Substitutions in an antibody Fv against a Eubacteriales HPr component

The binder covered a patch of strand, loop and helix where charged side chains lay among a few hydrophobic ones. The target was the PTS HPr component phosphorylation site protein from Eubacteriales, possibly just one domain of it. All structures and binding outcomes here were predicted in silico, from a model's scoring of the interface, and none was measured.

Target sequence: MLKKTYLINLSNINDLQNFVNDLNNMVVSDVDAMVGRYTIDAKSVLGMMSICNKNITVGIHSCSSYDFQCFKNICEKYEVTE

Starting Fv: VH: EVQLVESGGGLVKPGGSLKLSCTASGFTFDDYWMSWVRQTPEKRLEWVAFIDAEGDEIYYPDTVKGRFTISRDNAENTLYLQMSSLKSEDTAIYYCARALSFRITYWGLGTTLTVSS VL: DIQMTQSPSSLSASLGGRVTITCKASQDIEDDLAWYQHKPGKGPRLLIHYADSRRPGIPSRFSGSGSGRDYSFSISNLEPEDVATYYCLQYDDLSSFGAGTKLELK

Predicted starting complex, target first:
Amino acid sequence: MLKKTYLINLSNINDLQNFVNDLNNMVVSDVDAMVGRYTIDAKSVLGMMSICNKNITVGIHSCSSYDFQCFKNICEKYEVTE
Amino acid sequence: EVQLVESGGGLVKPGGSLKLSCTASGFTFDDYWMSWVRQTPEKRLEWVAFIDAEGDEIYYPDTVKGRFTISRDNAENTLYLQMSSLKSEDTAIYYCARALSFRITYWGLGTTLTVSS
Amino acid sequence: DIQMTQSPSSLSASLGGRVTITCKASQDIEDDLAWYQHKPGKGPRLLIHYADSRRPGIPSRFSGSGSGRDYSFSISNLEPEDVATYYCLQYDDLSSFGAGTKLELK
């Protein structure tokens, strides 16, 4: 299965909270967040608090097309630019 | 400023080998996928390899699979393409490319490979 | 493999005019489409991604639209610097480039 990931930046706590809330509300499948060699649950506010204002890679586990589209739409809001 | 600088192009006979290098600067190299994309003499663009940020997932089209090897050295911010069993249809300008998954976000200036007897 | 059919292969237009280039995918690509400008001696430059989203620093006279399988790219108020070859790329499943469109000014 092709790995479908996005490189994002959550530049402040509000963006982080909104991202995590959107995932919990709209995405059924598990989502990993990766910084370097660390992998954390992208749906966990506590886990995600340590990575604010860093570039992170997020990836969704095996999922339906609908679930992936929701994940994609959420990630695009925070995708790194430049 | 993002910079991708390719080197190692040249003239090679059919059946020969050549290794291309690309030095990256101006961005966090190990955040991004990387790719080699070539432009043929007919002005068509073709990807020839993708490699993910960690070097764990690697992709080749059938046209080069088994002959080309992409690799990266994240400590040196360097991307490589080892090419072997070269054919005349491999003649092209080869671009180092930065990617987010399969979308190319930035391209180098290119290095030319000519495969001719 | 997803095939991209780009048209036209070349076109010629006047300064200040408008041109439109199209790409058609062999299947729905979910707006995962990019447009690049390529000038000789340089690497291609990403202009638009996600079908209609301009990259920072790209003038508004460049625009993209479309959905599903059918996508369009337009340049308005043509300037001499727009002489280039333009390519689409789908990135929904691997990557596939269109064949390119060479733009010349009269």

Numbering runs sequentially along each chain. Binder residues are marked VH or VL, and unmarked residues belong to the target. Each mutant was built on, and compared with, the best design so far, called the baseline.

At the start, VH CDR1 lay against L7 and N55, VH CDR2 against K3, and VH CDR3 against L2, L7 and E79. VL met the helix bearing K72 and E76 and also reached E79.

VH D56S/L100Q left computed binding about level, and the baseline stood. VH 56, in CDR2, had no persistent contact as either residue. In CDR3, VH L100 had rested on L7 and E79, whereas glutamine hydrogen-bonded to E79 and the V80 backbone. The new polar bonds may have offset the lost packing.

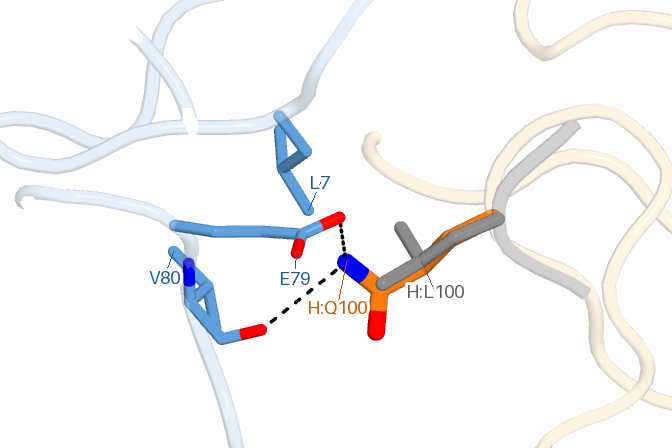
VH L100Q with target L7, E79 and V80, showing the old side chain in gray, the new one in orange and target residues in blue. Only one of the repeated predictions is pictured each time, with dashes for its possible hydrogen bonds; the description keeps to bonds found in a majority of the models.

VH D52S/R98K ranked far worse and was dropped. VH D52 in CDR2 had only grazed K3, and VH R98 in CDR3 only grazed E82, yet the mutant could not be placed reliably on the target. Such marginal contacts did not explain the loss; either residue may have helped shape its loop.

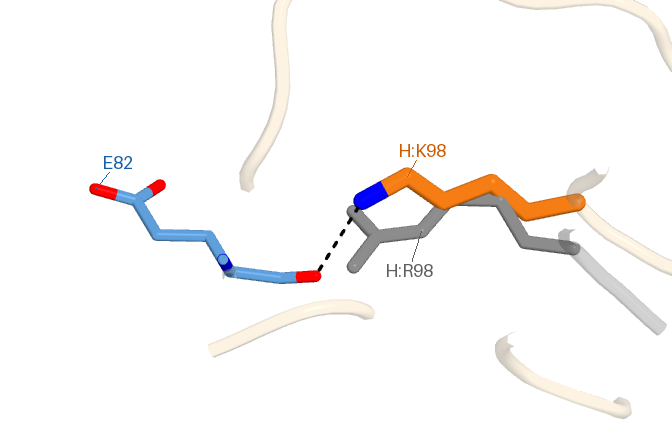
VH R98K beside target E82.

VL E30Y was predicted to boost binding and became the baseline. This CDR1 position kept its backbone hydrogen bond to K72, and the tyrosine added packing against Q69. The ring probably covered helix surface that glutamate had left unused, while also removing a charge from an acidic loop.

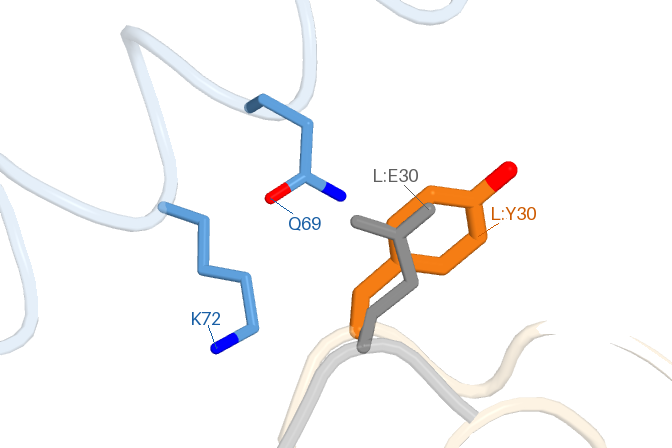
VL E30Y with target Q69 and K72.

VL D32Y/Y91D was far inferior by the score and was discarded. VL D32 in CDR1 had formed salt bridges with K4 and K72, despite lying near the like-charged E76, and VL Y91 in CDR3 had made a backbone hydrogen bond to K4. No dependable binding mode remained. Losing the carboxylate between two lysines was a plausible cause, but its effect could not be separated from that of VL Y91D.

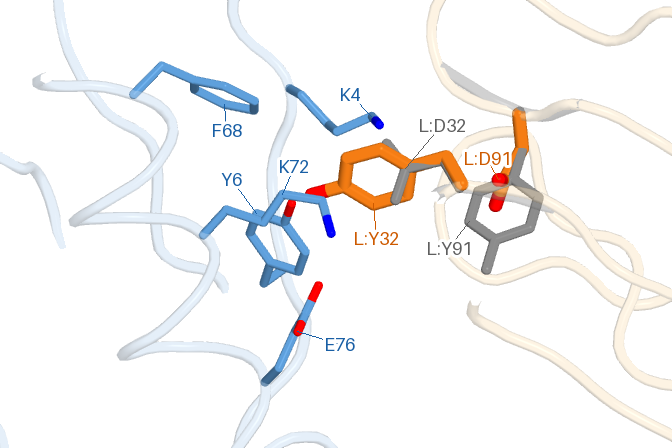
VL D32Y/Y91D laid onto the earlier design's pose, with target K4, Y6, F68, K72 and E76.

VL L94R ranked about the same as the baseline and was not retained. Neither leucine nor arginine held a lasting contact from this CDR3 position. Elsewhere, VL R55 gained a hydrogen bond to the T81 backbone, with no evident benefit.

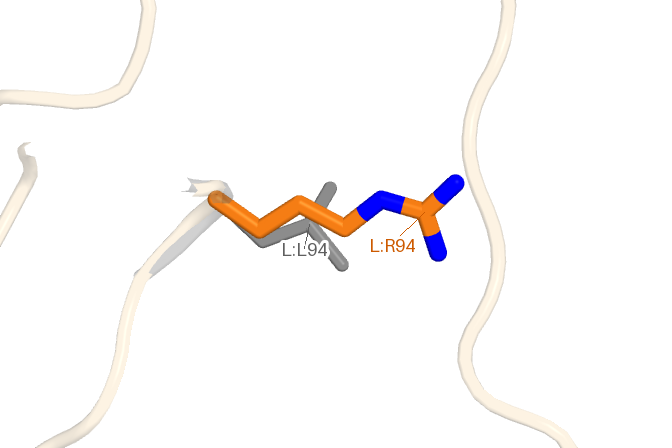
VL L94R, with no target residue near enough to draw.

With VH D31I, computed binding went down sharply, so the aspartate stayed. It had packed against L7 and hydrogen-bonded to N55 from CDR1, and the isoleucine mutant found no convincing placement. Isoleucine might suit a leucine neighbor, but it cannot make that side-chain hydrogen bond, which suggested that the polar contact mattered.

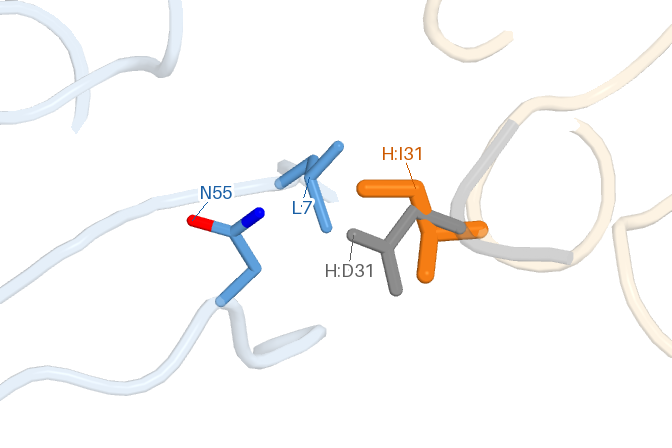
VH D31I with target L7 and N55.

VH Y32L was predicted to destabilize the complex greatly and was set aside. The CDR1 tyrosine had lain against L7, and with leucine the docking became uncertain. Hydrophobicity alone was apparently insufficient; the ring's shape, its hydroxyl or both may have been needed.

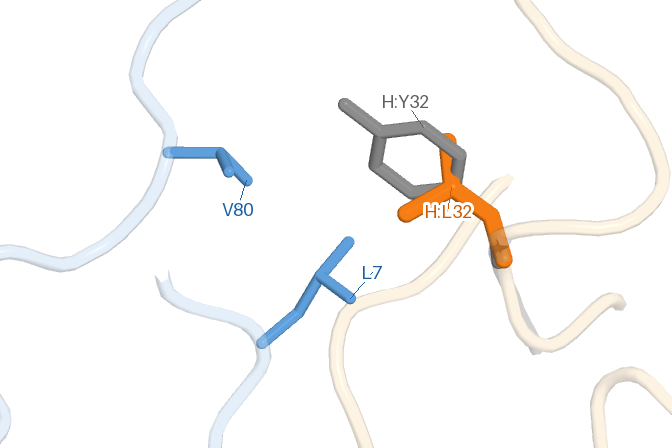
VH Y32L superimposed on the earlier design's pose, with target L7 and V80.

VH E54D/S101L ranked worse, leaving the baseline unchanged. In CDR2, VH E54 had packed on R37, while the shorter aspartate only brushed G36 and R37. In CDR3, VH S101 had skimmed K4 and T5, and leucine pressed against T5.

The binder also shifted. VH R103 gained a hydrogen bond to the T5 backbone, and VL Y30 and VL Y50 picked up K4. However, VH L100 left V80, and the salt bridges from VH R103 to E79 and VL D32 to K72 broke. The bulkier leucine may have displaced the Fv, though neither substitution was tested alone.

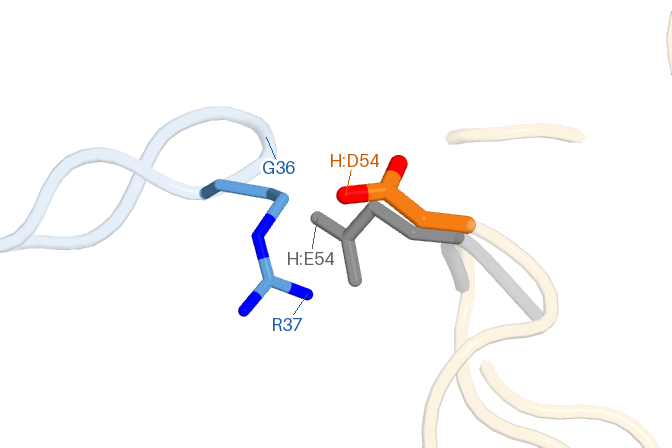
VH E54D with target G36 and R37, the old binder laid onto the new pose.

VH D31E/L100D was predicted to diminish binding severely and was not kept. The model no longer settled on a binding mode, where VH D31 had engaged L7 and N55 and VH L100 had covered L7, E79 and V80. The longer glutamate may have misplaced its carboxylate, or the new aspartate may have been repelled by E79, which had accepted neutral glutamine.

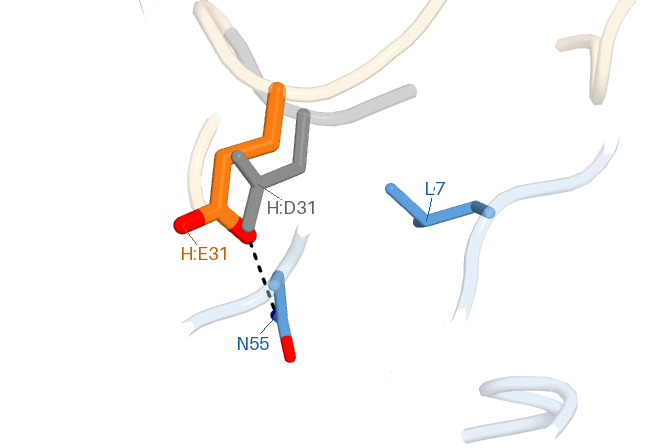
VH D31E near target L7 and N55.

VL Y91L ranked far worse and was rejected. The tyrosine had bonded to K4 through the backbone, which leucine could in principle also do, yet no reliable complex emerged. The contacts did not account for this. The aromatic ring may have supported VL CDR3 or the pairing of VH with VL.

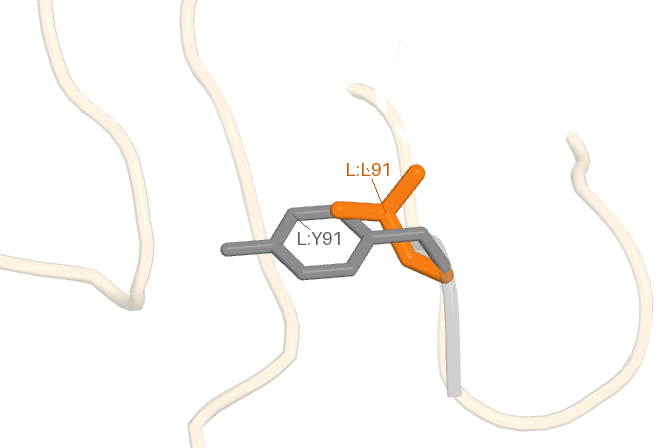
VL Y91L laid onto the earlier design's pose, with no target residue within drawing range.

VL D31N/L94R was superior by the score and became the baseline. VL 31, in CDR1, made no stable contact before or after, but VL R94 now packed against L2, which the leucine had not engaged. Since VL L94R alone had made little difference, the gain seemed to depend on VL D31N, by itself or in combination. Removing a negative charge may have helped the light chain settle.

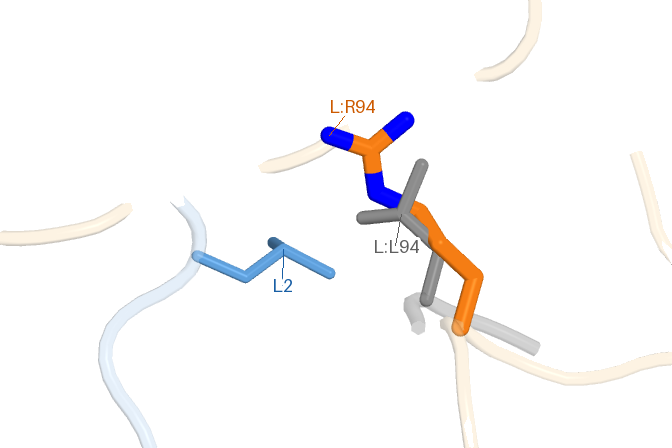
VL L94R against target L2.

For VH D31H/Y32F, computed binding fell steeply, and the baseline held. VH D31 had packed on L7 and N55 and hydrogen-bonded to N55. VH Y32 had by now come to touch both L7 and V80 and to hydrogen-bond with E82. The mutant had no trustworthy orientation. Phenylalanine lacks the hydroxyl and histidine changes both size and charge, so either could have been responsible.

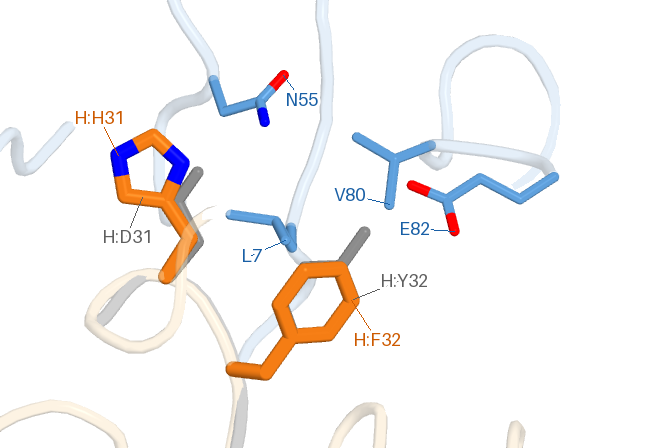
VH D31H/Y32F overlaid on the earlier design's pose, with target L7, N55, V80 and E82.

VH E54Q was predicted to stabilize the complex and was carried forward. In this baseline the glutamate had made only glancing contact with G36 and R37, whereas glutamine packed on G36. A neutral amide of the same length probably lay more easily against the glycine, particularly coming from a CDR2 already rich in acids.

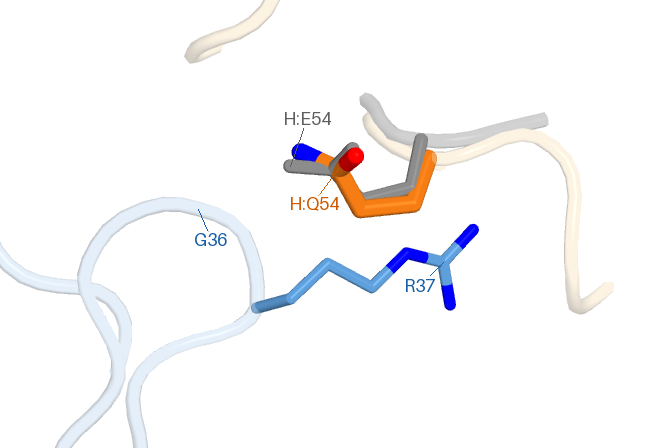
VH E54Q with target G36 and R37.

VH D31L proved far inferior by the score and was abandoned. Aspartate had again supplied the L7 packing and the N55 hydrogen bond, and leucine left the placement unresolved. Together with the earlier substitutions here, this suggested a need for a short polar side chain.

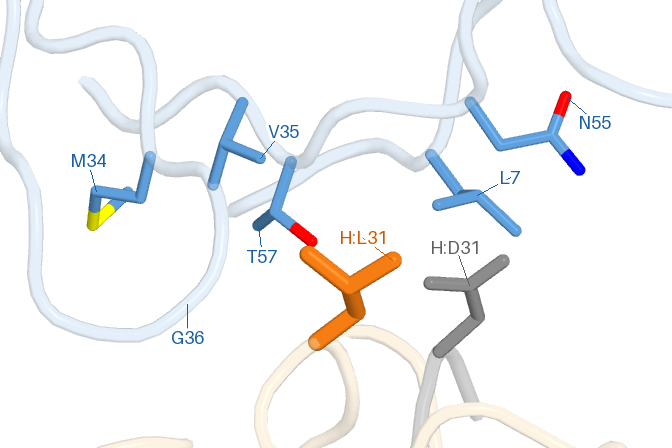
VH D31L among target L7, M34, V35, G36, N55 and T57.

With VH Q54E/R103K, computed binding went down, and neither substitution was kept. The restored glutamate lost the G36 contact, while lysine preserved the CDR3 salt bridge to E79. VH Y32 gained packing on V80, but VH Y59 and VH F102 came off L2, and VL R55 came off E82. Undoing the favorable glutamine likely contributed, and any cost of the lysine remained unknown.

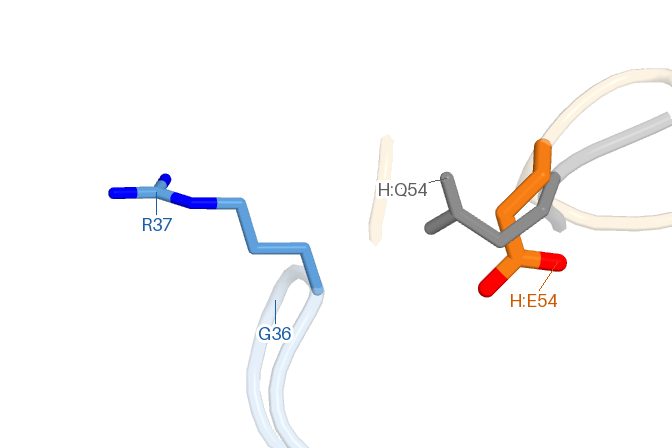
VH Q54E beside target G36 and R37.

VH A53P/F102Y ranked better and became the baseline. VH 53 made no sustained contact as alanine or proline. VH F102 had packed on L2; tyrosine kept that contact, extended it to K4 and hydrogen-bonded to the K3 backbone. VH W33 also gained a hydrogen bond to T5, and VH Y59 one to the K3 backbone. The added hydroxyl suited this exposed main chain, but proline may have stiffened CDR2, so the credit stayed with the pair.

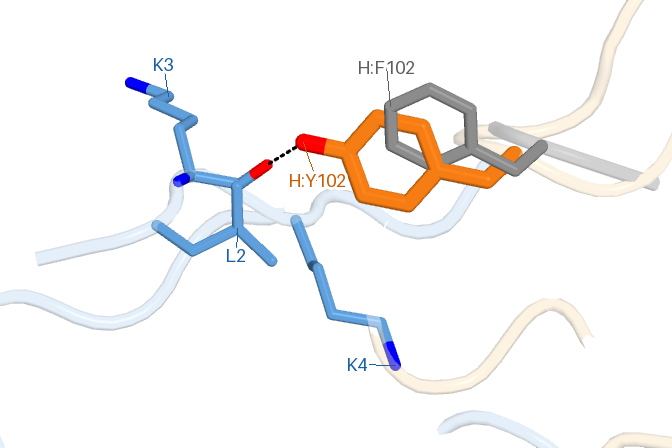
VH F102Y with target L2, K3 and K4.

VH Y59L/VL Y91W was predicted to diminish binding greatly and was not adopted. VH Y59 in CDR2 had packed on L2 and bonded to the K3 backbone, and leucine did neither. VL W91 made a backbone hydrogen bond to K4, which the tyrosine had only grazed in this baseline. Meanwhile VH E57 lost its packing on K3, VH Y102 its bond to the K3 backbone, and VL D92 its backbone bond to K4. The hold on the N-terminus seemed to loosen, through the missing tyrosine, the larger tryptophan or both.

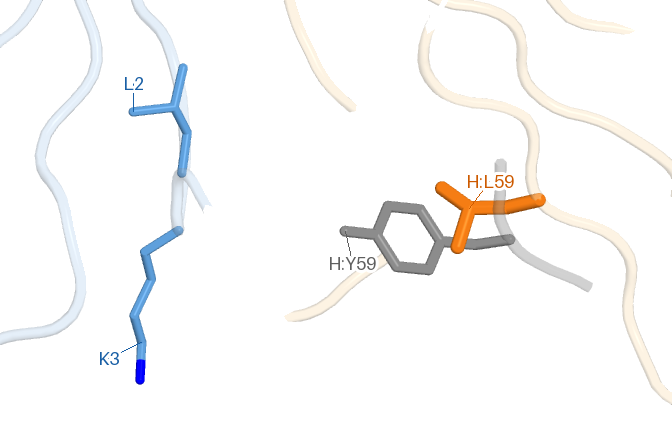
VH Y59L with target L2 and K3.

The best design carried VH A53P/E54Q/F102Y and VL E30Y/D31N/L94R. It ranked far better than the starting Fv, and its interface was predicted with confidence.

Final Fv: VH: EVQLVESGGGLVKPGGSLKLSCTASGFTFDDYWMSWVRQTPEKRLEWVAFIDPQGDEIYYPDTVKGRFTISRDNAENTLYLQMSSLKSEDTAIYYCARALSYRITYWGLGTTLTVSS VL: DIQMTQSPSSLSASLGGRVTITCKASQDIYNDLAWYQHKPGKGPRLLIHYADSRRPGIPSRFSGSGSGRDYSFSISNLEPEDVATYYCLQYDDRSSFGAGTKLELK

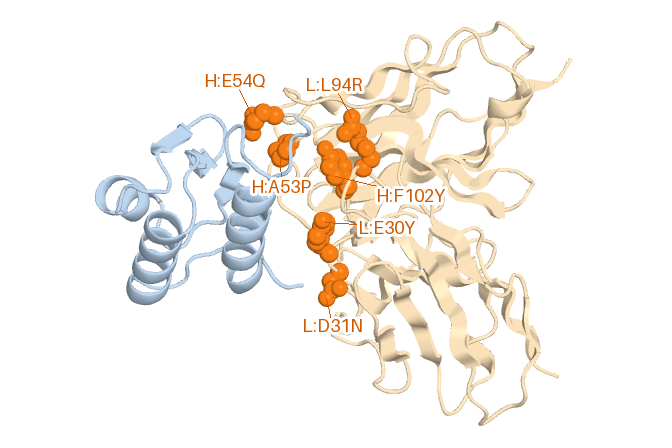
The whole final complex, with the target in pale blue, the binder in pale orange and side chains that differ from the start as orange spheres.

The predictions favored a binder that gripped the target's N-terminal stretch, L2 to T5, with aromatic side chains able to both pack and hydrogen-bond: VH W33, Y59 and Y102. VL R94 added cover over L2. Around L7, they favored the short, polar VH D31 bonded to N55, the tyrosine at VH 32, and an uncharged VH 100, where leucine and glutamine both appeared workable. At the edges, they preferred neutral glutamine at VH 54 against G36 and tyrosine at VL 30 against Q69.

Complementary charges completed the modelled interface, although none was tested in isolation. VL D32 paired with K4 and K72, VL D92 with K4, VH D56 with R37, VH R103 with E79, and VH R98 and VL R55 with E82. The clearest things to avoid were hydrophobic replacements for VH D31 and leucine in place of VH Y32 or VL Y91. Paired substitutions also argued, less firmly, against an acid at VH 100, bulk at VH 101, and replacing VH D52, VH R98, VH Y59 or VL D32.